A proline in a loop of the target, a bacterial TetR/AcrR family transcriptional regulator, lay against a leucine and two tryptophans of the starting design, an 81-residue minibinder that met it with two helices. Every structure and verdict here came from computation, not from experiment.

Target sequence: MARSIKRARSRLPLSRDRVLAAALALADEGGIDALAMRRIGDALGVEAMALYRHVANKDDLIGGIVDLVFAEIYAPPSGVDWKTAMRERAVSMREALSRHPWAVVLMESRPSPGPAYLAHHDAVLGNLRTAGFDVADAAHAYSLLDSYVYGFAMTHTNMPSHPQSPEEHEAVGRQVLAPFAPNAYPYLVEWLTENAMKPGYDYIHEFDYGIEFILDGLERARTTSTSAPTAR

Starting binder: GDDDDDDDDAEERARLMLQLWLLWDIHKMIMHALMARIMALRAEGGPGNQEAIEELAEQMLENQREYQREAAAIRERREAV

Computed backbone of the complex, before any changes:
């Protein structure tokens, strides 16, 4: 005799957190255009009208899930070395944008910041300020690091597959060169054959190289900088 | 023996892969230009910039939709080869 009631059947009450989690999952599956209030309601087993008790409108929903992405990014704790903290933040941000590629467009275009954005931004600036960056240099550091991470994410989001064999790599190389005279672009050909389209290309190594280059540059600039108001 | 259709198919798949990479390169260049403009407007500040920022973000989304549509068509043709 089966008398199974082992299945946990409880549904959590509808809440803003549950609405945002469902919206985040839909955006991750199908991009920001997959967000329709009906689809979110279907995923939660509720009428779309019920969602409006927890989000004011679709813009509020989008702002909420963007703020969830900011909440995934490493925010430096007090007392962590700035170079270590910024490196970990850059990796964490790259990873968050990899999980949520739809967010790249939205993270710098929001009309109102959410609490995770504000807390994150404040923690980063605080880390840099206590490390001896003045306000202008902290702003430069934040801007440089964010520009690189966003640029890297945009470059590699939706990137097509690399050639998967030496034969495919050579065939693609022939197609690149077909409209040009031999040797017209020797450095482009060299770059294509020896680096960019090489099987096994490791773009994570490129990310690490760029981040370390920026961090080393910022370290040198801070070390040689005296505050602009020194009157000497 | 040798089958010229197999060699032609391999060259056609390579041509379609290159088309996909060129499409992606144009898409990425437009995305970078639009994001750079958004970040510049954010750095200026001011309430008048938000409408321009939102318009640029909408252009980025449209560019992404167009890329996804065209890329899917190329991938489908490549699979049919």
């Amino acid at each position: 005799m089966a008398r199974s009631i082992k299945r946990a059947r409880s549904r959590l009450p509808l809440s803003r957190d549950r609405v945002l989690a469902a919206a985040l999952a839909l955006a991750d599956e199908g991009g920001i255009d997959a967000l329709a209030m009906r689809r979110i309601g279907d995923a939660l087993g509720v009428e779309a009208m019920a969602l409006y008790r927890h989000v004011a409108n679709k813009d509020d929903l989008i702002g909420g899930i963007v703020d969830l992405v900011f909440a995934e990014i490493y925010a430096p704790p007090s007392g962590v070395d700035w170079k270590t903290a910024m490196r970990e933040r850059a990796v964490s941000m790259r990873e968050a944008l990899s999980r949520h590629p739809w967010a790249v467009v939205l993270m710098e275009s929001r009309p109102s910041p959410g609490p995770a954005y504000l807390a994150h931004h404040d923690a980063v600036l605080g880390n840099l300020r206590t490390a001896g960056f003045d306000v202008a240099d902290a702003a430069h550091a934040y801007s440089l690091l964010d520009s690189y991470v966003y640029g890297f994410a945009m470059t590699h989001t939706n990137m097509p597959s690399h050639p998967q064999s030496p034969e495919e790599h050579e065939a693609v190389g022939r197609q690149v060169l077909a409209p040009f005279a031999p040797n017209a672009y020797p450095y482009l050909v060299e770059w294509l054959t020896e680096n960019a389209m090489k099987p096994g290309y490791d773009y994570i190594h490129e990310f690490d190289y760029g981040i370390e280059f920026i961090l080393d540059g910022l370290e040198r600039a801070r070390t040689t900088s005296t505050s602009a108001p020194t009157a000497r | 023996g040798d089958d010229d259709d197999d060699d032609d198919d391999a060259e056609e798949r390579a041509r379609l892969m290159l088309q996909l990479w060129l499409l992606w390169d144009i898409h990425k260049m437009i995305m970078h230009a639009l994001m750079a403009r958004i970040m510049a407007l954010r750095a200026e500040g001011g309430p008048g910039n938000q409408e321009a920022i939102e318009e640029l973000a909408e252009q980025m989304l449209e560019n992404q939709r167009e890329y996804q549509r065209e890329a899917a068509a190329i991938r489908e043709r490549r699979e049919a080869v």

That proline was Pro160. Each design was made from, and compared with, the best one so far, called the incumbent, and its substitutions were carried forward only if it ranked higher.

## Design 1: position 11

Binder Glu11, on the first helix, formed a salt bridge with target Arg174 and a hydrogen bond to Gln175. Changing Glu11 to Asp left the rank about the same. The shorter acid kept the bridge but lost the hydrogen bond, which suggested that this bond contributed little.

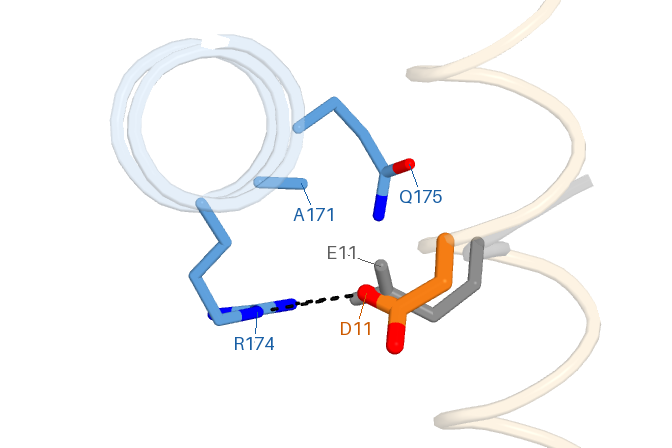
Glu11 to Asp, with the old side chain gray, the new one orange, and target Ala171, Arg174 and Gln175 blue. The close-ups each come from a single predicted structure, whose polar contacts are dashed; the text goes by what most predictions agree on, which may be fewer bonds.

## Design 2: positions 17, 39 and 61

The substitutions were Met17 to Leu, Met39 to Arg and Leu61 to Phe. On the target, Met17 had touched Pro163, Glu168 and Val172; Met39, Ser147 and Tyr150; and Leu61, Val105. The design ranked higher and became the incumbent.

Leu17 lay against target Pro163 and Met197, Arg39 formed a salt bridge with Glu108, and Phe61 spread across Ile32, Val105 and Leu106. The charge pair and the wider hydrophobic cover were both plausible causes, but no substitution was tested alone.

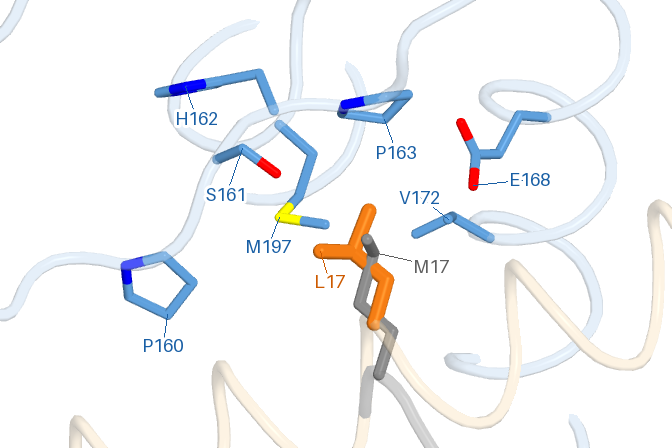
Met17 to Leu near target Pro163, Glu168, Val172 and Met197.

## Design 3: positions 24, 35 and 67

This design combined Trp24 to Leu, Met35 to Lys and Tyr67 to Ser. The tryptophan had covered target Thr155, Asn158, Met159 and Pro160, the methionine Glu108 and Met154, and the tyrosine Asn158. It ranked far lower, and the binder could not be placed reliably. Removing two rings while putting a charge beside target Met154 may have undermined the central packing.

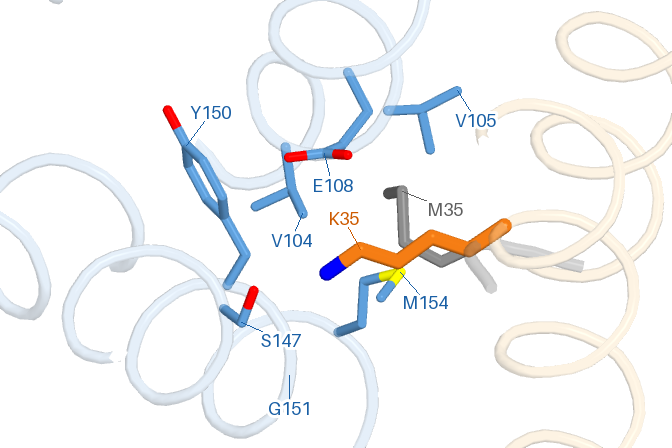
Met35 to Lys near target Val104, Glu108 and Met154.

## Design 4: positions 17, 35 and 61

Leu17 to Met, Met35 to Val and Phe61 to Tyr altered side chains that had rested, respectively, on target Pro163 and Met197, on Glu108 and Met154, and on the patch around Val105. The result ranked far lower.

Met17 touched target His162, Pro163 and Val172, while Val35 reached only Met154. Tyr61 hydrogen-bonded to the backbone of target Trp102 but lost Leu106. A short, branched valine in a helix, or a hydroxyl on a greasy patch, could have been costly.

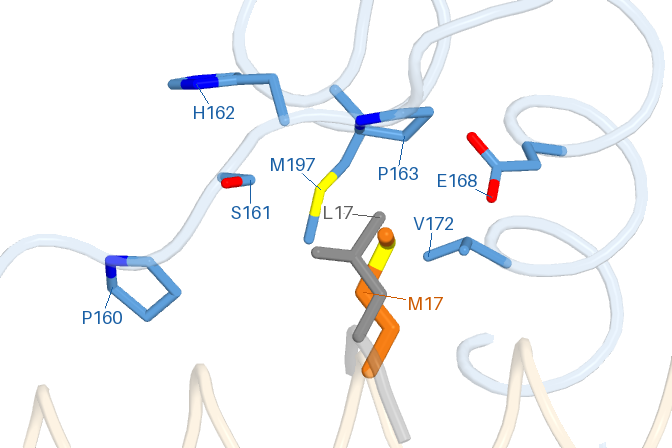
Leu17 to Met near target His162, Pro163, Val172 and Met197.

## Design 5: position 65

Arg65 to Glu reversed the charge of a second-helix residue that had formed a salt bridge with target Asp33. This design ranked lower. Glu65 sat close to the aspartate, so an attraction had probably become a repulsion.

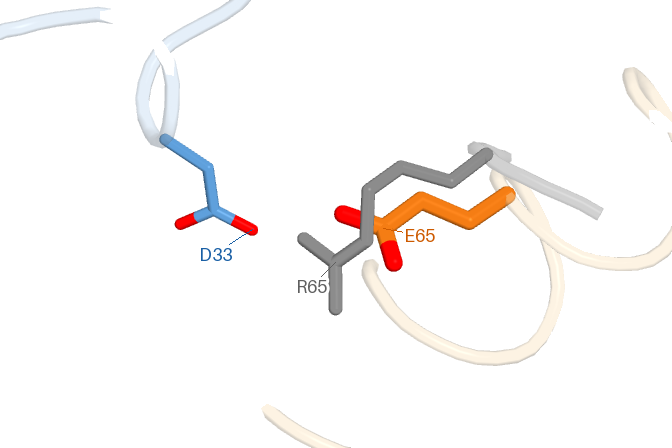
Arg65 to Glu beside target Asp33.

## Design 6: positions 11, 14 and 42

Glu11 to Ser, Ala14 to Leu and Arg42 to Met were made together. The glutamate had paired with target Arg174, the alanine had sat on Ala171 and Val172, and the arginine had held both the side chain and backbone of Glu108. The combination ranked far lower, with no dependable model of the complex. Removing the charges behind those salt bridges was a likely cause, though crowding by leucine could not be excluded.

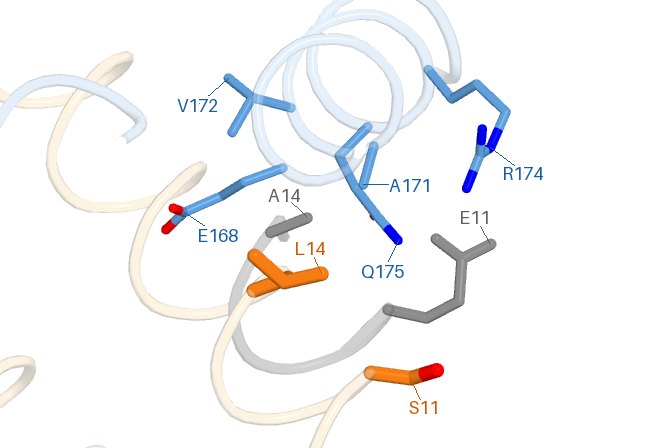
Ala14 to Leu and Glu11 to Ser near target Ala171, Val172 and Arg174.

## Design 7: position 78

Binder Arg78 formed a salt bridge with target Glu168. With Arg78 to Lys, the design ranked level with the incumbent. Lysine kept the bridge, so either positive side chain appeared to serve.

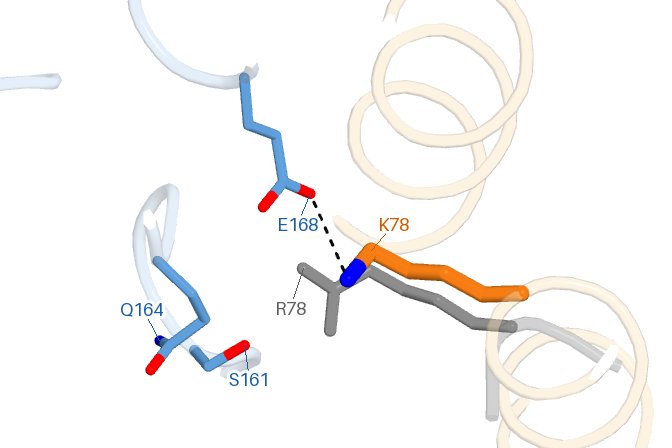
Arg78 to Lys near target Ser161, Gln164 and Glu168.

## Design 8: positions 13, 18 and 24

The first helix received Arg13 to Tyr, Leu18 to Gly and Trp24 to Met. The arginine had only grazed target Glu168, the leucine had contacted Gln175 and Val176, and the tryptophan had covered Thr155 and Asn158 through Pro160. This design ranked far lower, and its placement on the target was uncertain. Glycine removes packing and destabilizes helices, and methionine lacks a flat ring; either might have been responsible.

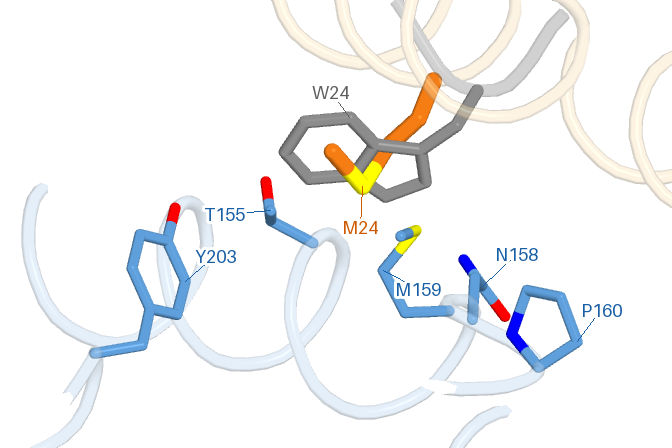
Trp24 to Met near target Thr155, Asn158, Met159 and Pro160.

## Design 9: position 14

Ala14 to Val enlarged a small side chain resting on target Ala171 and Val172. The rank hardly moved. Valine also reached target Glu168 and Gln175, so there seemed to be room for it, but the added contacts brought no evident benefit.

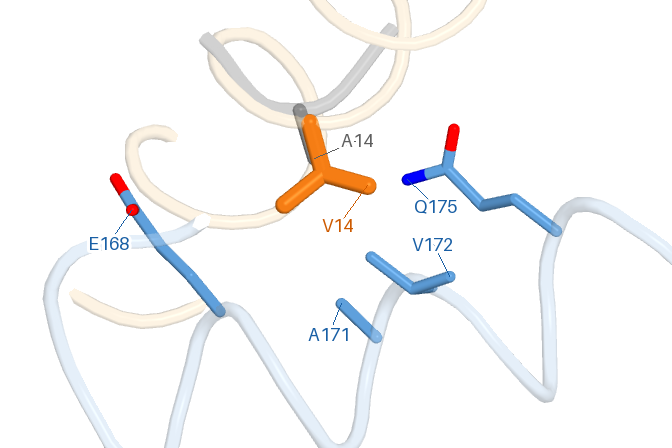
Ala14 to Val among target Glu168, Ala171, Val172 and Gln175.

## Design 10: position 67

Tyr67 to Phe removed the hydroxyl from a residue that had leaned on target Asn158 and hydrogen-bonded to its backbone. The design ranked about even with the incumbent. Phe67 kept the packing without the bond, implying that the hydroxyl was dispensable.

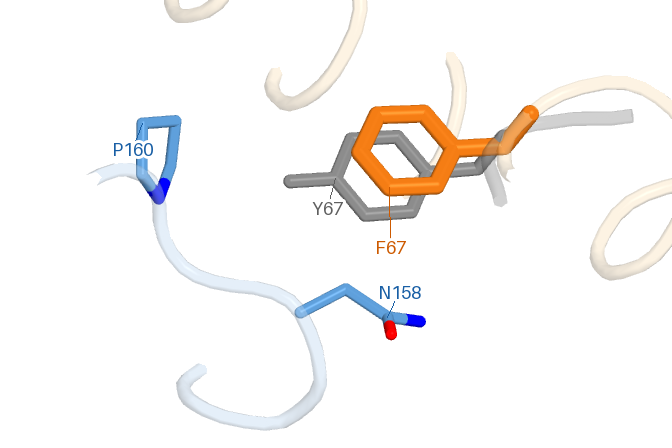
Tyr67 to Phe beside target Asn158 and Pro160.

## Design 11: position 57

Binder Ala57 made only glancing contact with target Val105 and Ser109. Changing Ala57 to Lys gave a design that ranked far lower. Lysine pressed against both residues, while binder Gln50 and Ile53 lost their hold on Ser109. The long, charged side chain probably wedged into a space suited to a small one and displaced its neighbors.

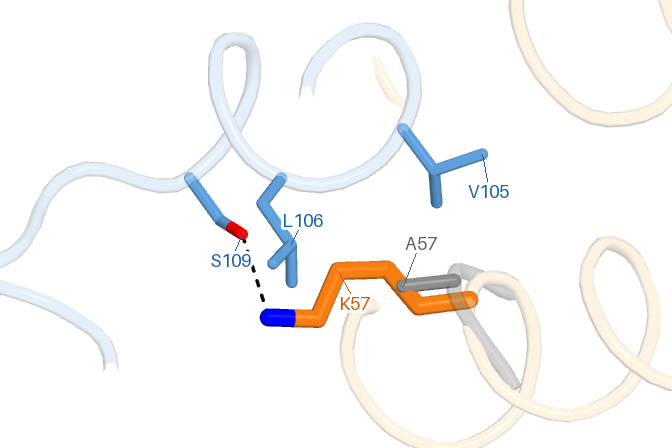
Ala57 to Lys near target Val105, Leu106 and Ser109.

## Design 12: positions 20, 50 and 67

Leu20 to Phe came with Gln50 to Glu and Tyr67 to Gln. The leucine had touched target Pro160, the glutamine Pro111 and the Ser109 backbone, and the tyrosine Asn158. Together they ranked lower.

Phe20 stayed on target Pro160, and Gln67 touched Asn158 and bonded to the Thr157 backbone, but Glu50 made no lasting contact. Glutamate lacks the hydrogen bond donor of glutamine, which may have mattered, as may the loss of the ring at binder position 67.

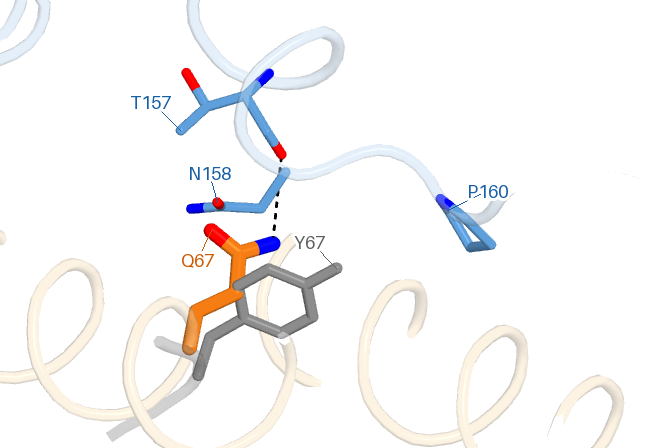
Tyr67 to Gln near target Thr157, Asn158 and Pro160.

## Design 13: position 20

Leu20 to Tyr put a ring where leucine had met target Pro160. The ranking was essentially unchanged. Tyr20 added contact with target Met159 and a hydrogen bond to the Asn158 backbone, but binder Trp21 lost Met159 and binder Trp24 lost Asn158. The gains and losses may have cancelled.

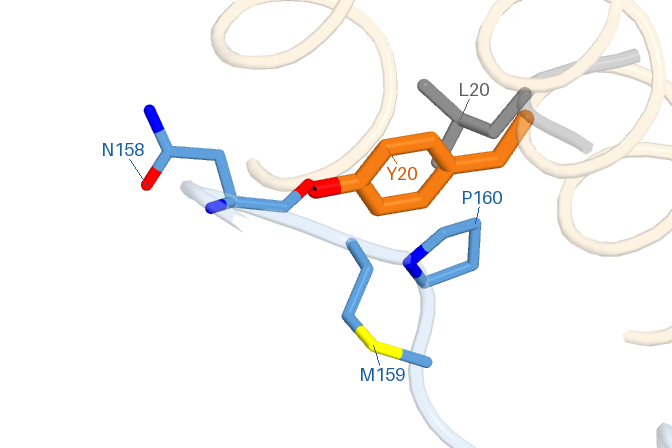
Leu20 to Tyr beside target Asn158, Met159 and Pro160.

## Design 14: positions 38, 53 and 67

The substitutions were Ile38 to Tyr, Ile53 to Leu and Tyr67 to Gly. Both isoleucines had rested on target Ser109, and the tyrosine on Asn158. Ranking far lower, the design yielded no trustworthy bound arrangement. Extra bulk near Ser109, or a glycine that removed a ring and loosened the second helix, could have accounted for this.

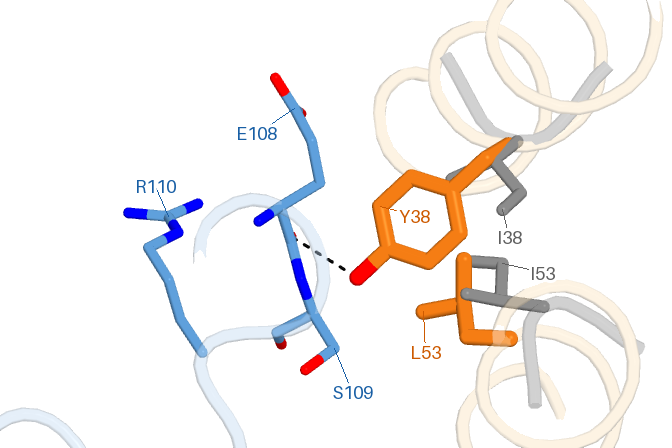
Ile38 to Tyr and Ile53 to Leu near target Glu108, Ser109 and Arg110.

## Design 15: position 24

Trp24 to Phe shrank the ring that had covered target Thr155, Asn158, Met159 and Pro160 and hydrogen-bonded to the Thr155 backbone. This design ranked higher and took over as the incumbent.

Phe24 touched the same residues without the hydrogen bond, and binder His27 gained contact with target Asn158. Farther along, binder Glu11 and Arg15 gained backbone bonds to target Gln175, though these had also appeared in designs that did not advance. The smaller ring probably let the helix settle more comfortably against the target.

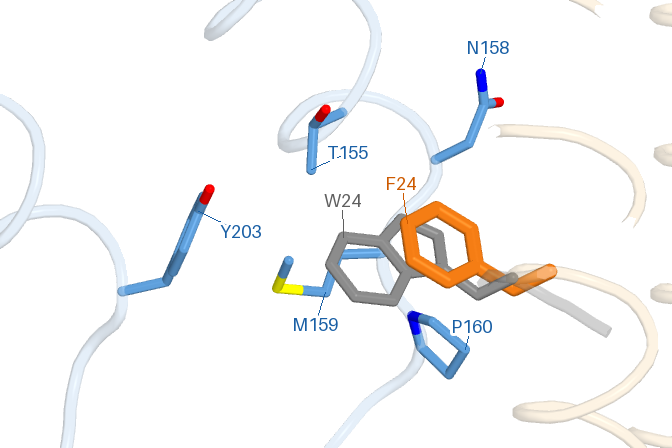
Trp24 to Phe near target Thr155, Asn158, Met159 and Pro160.

## Design 16: position 28

Binder Lys28 lay against target Thr155 without a hydrogen bond. Lys28 to Asn ranked higher, giving a new incumbent. Asn28 kept the contact and added a hydrogen bond to the threonine. A short, neutral amide seemed to suit this small polar partner better than a long, charged chain.

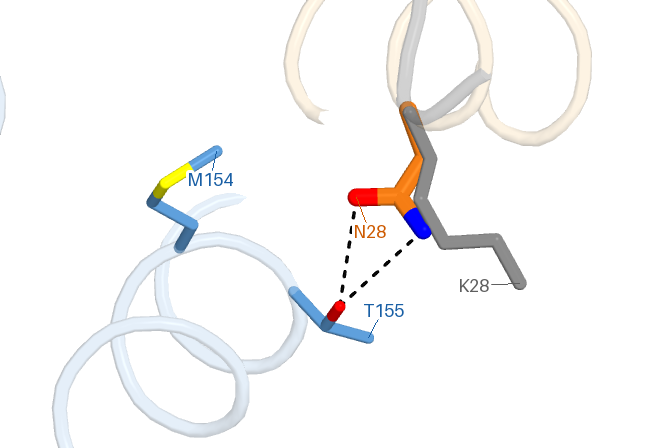
Lys28 to Asn beside target Met154 and Thr155.

## Design 17: positions 15, 64 and 65

Arg15 to Tyr, Gln64 to Thr and Arg65 to Lys were combined. Arg15 had bonded through its backbone to target Gln175, Gln64 had hydrogen-bonded to target Asn158, and Arg65 had paired with target Asp33. The design ranked lower than the incumbent.

Tyr15 and Lys65 preserved the old contacts, but Thr64 scarcely reached Asn158, and binder His27 lost its hydrogen bond and packing there too. A weakened polar network around Asn158 was the likeliest explanation, although the substitutions were not separated.

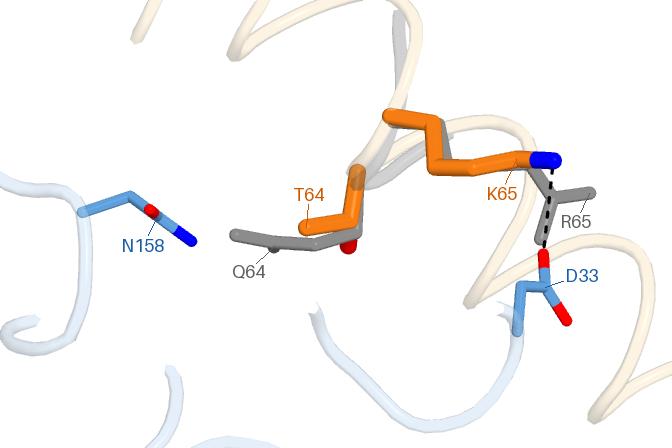
Arg65 to Lys and Gln64 to Thr with target Asp33 and Asn158.

## Design 18: positions 18, 24 and 67

This design carried Leu18 to Phe, Phe24 to Ser and Tyr67 to His. The leucine had touched target Val172, Gln175 and Val176, the phenylalanine Thr155 and Asn158 through Pro160, and the tyrosine Asn158. It ranked far lower.

Phe18 lost target Val172, Ser24 only brushed the surface that the ring had covered, and His67 touched Asn158 without the backbone bond. Binder Trp21 also lost target Met159. A gap left by serine plausibly contributed, but its share was unknown.

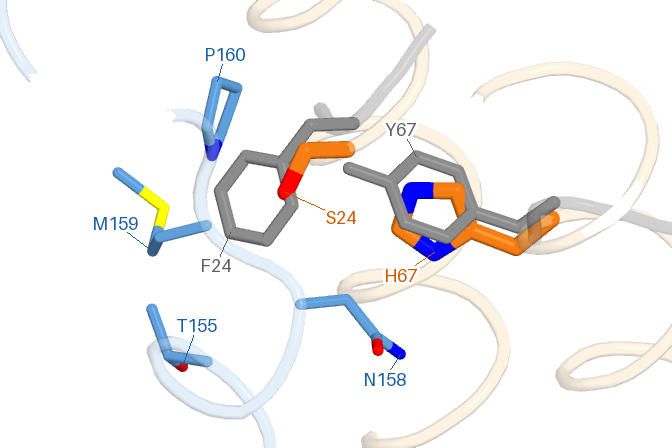
Phe24 to Ser and Tyr67 to His near target Thr155, Asn158, Met159 and Pro160.

## The resulting binder

Design 16 was the best overall and ranked far higher than the start, with a confidently predicted interface. It carried Met17 to Leu, Trp24 to Phe, Lys28 to Asn, Met39 to Arg and Leu61 to Phe.

Final binder: GDDDDDDDDAEERARLLLQLWLLFDIHNMIMHALMARIRALRAEGGPGNQEAIEELAEQMFENQREYQREAAAIRERREAV

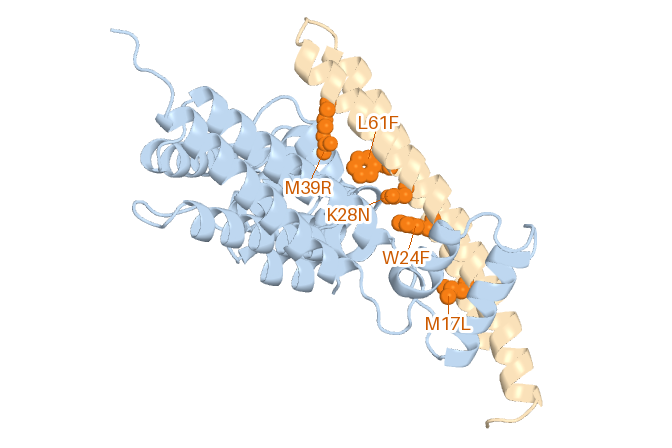
The whole final complex, with the target pale blue, the binder pale orange, and side chains that differ from the start as orange spheres.

## What the predictions favored

At the center, the predictions favored hydrophobic cover over target Pro160 from binder Leu20, Trp21 and Phe24, with phenylalanine preferred to tryptophan at 24. Beside it they favored hydrogen-bonding side chains: binder Asn28 and His32 for target Thr155, and binder His27 and Gln64 for target Asn158, where either Tyr or Phe at 67 supplied a ring. Only Phe24 and Asn28 were isolated as gains; Trp21, His27 and His32 were never varied.

Elsewhere, the best model set binder Leu17 on target Pro163, Leu18 on Val172 and Val176, Met35 on Met154, and Phe61 on Ile32, Val105 and Leu106. It matched target Glu108 with Arg39 and Arg42, target Asp33 and Glu168 with positive charges at 65 and 78, and target Arg174 with an acid at 11. Near target Ser109 it kept a small Ala57 and the amide of Gln50.

The clearest things to avoid were lysine at binder position 57 and an acid at 65. On the weaker evidence of combined substitutions, the predictions also disfavored removing the rings at 24 and 67, placing glycine in the helices, shortening Gln64, and giving up the charges at 11 and 42.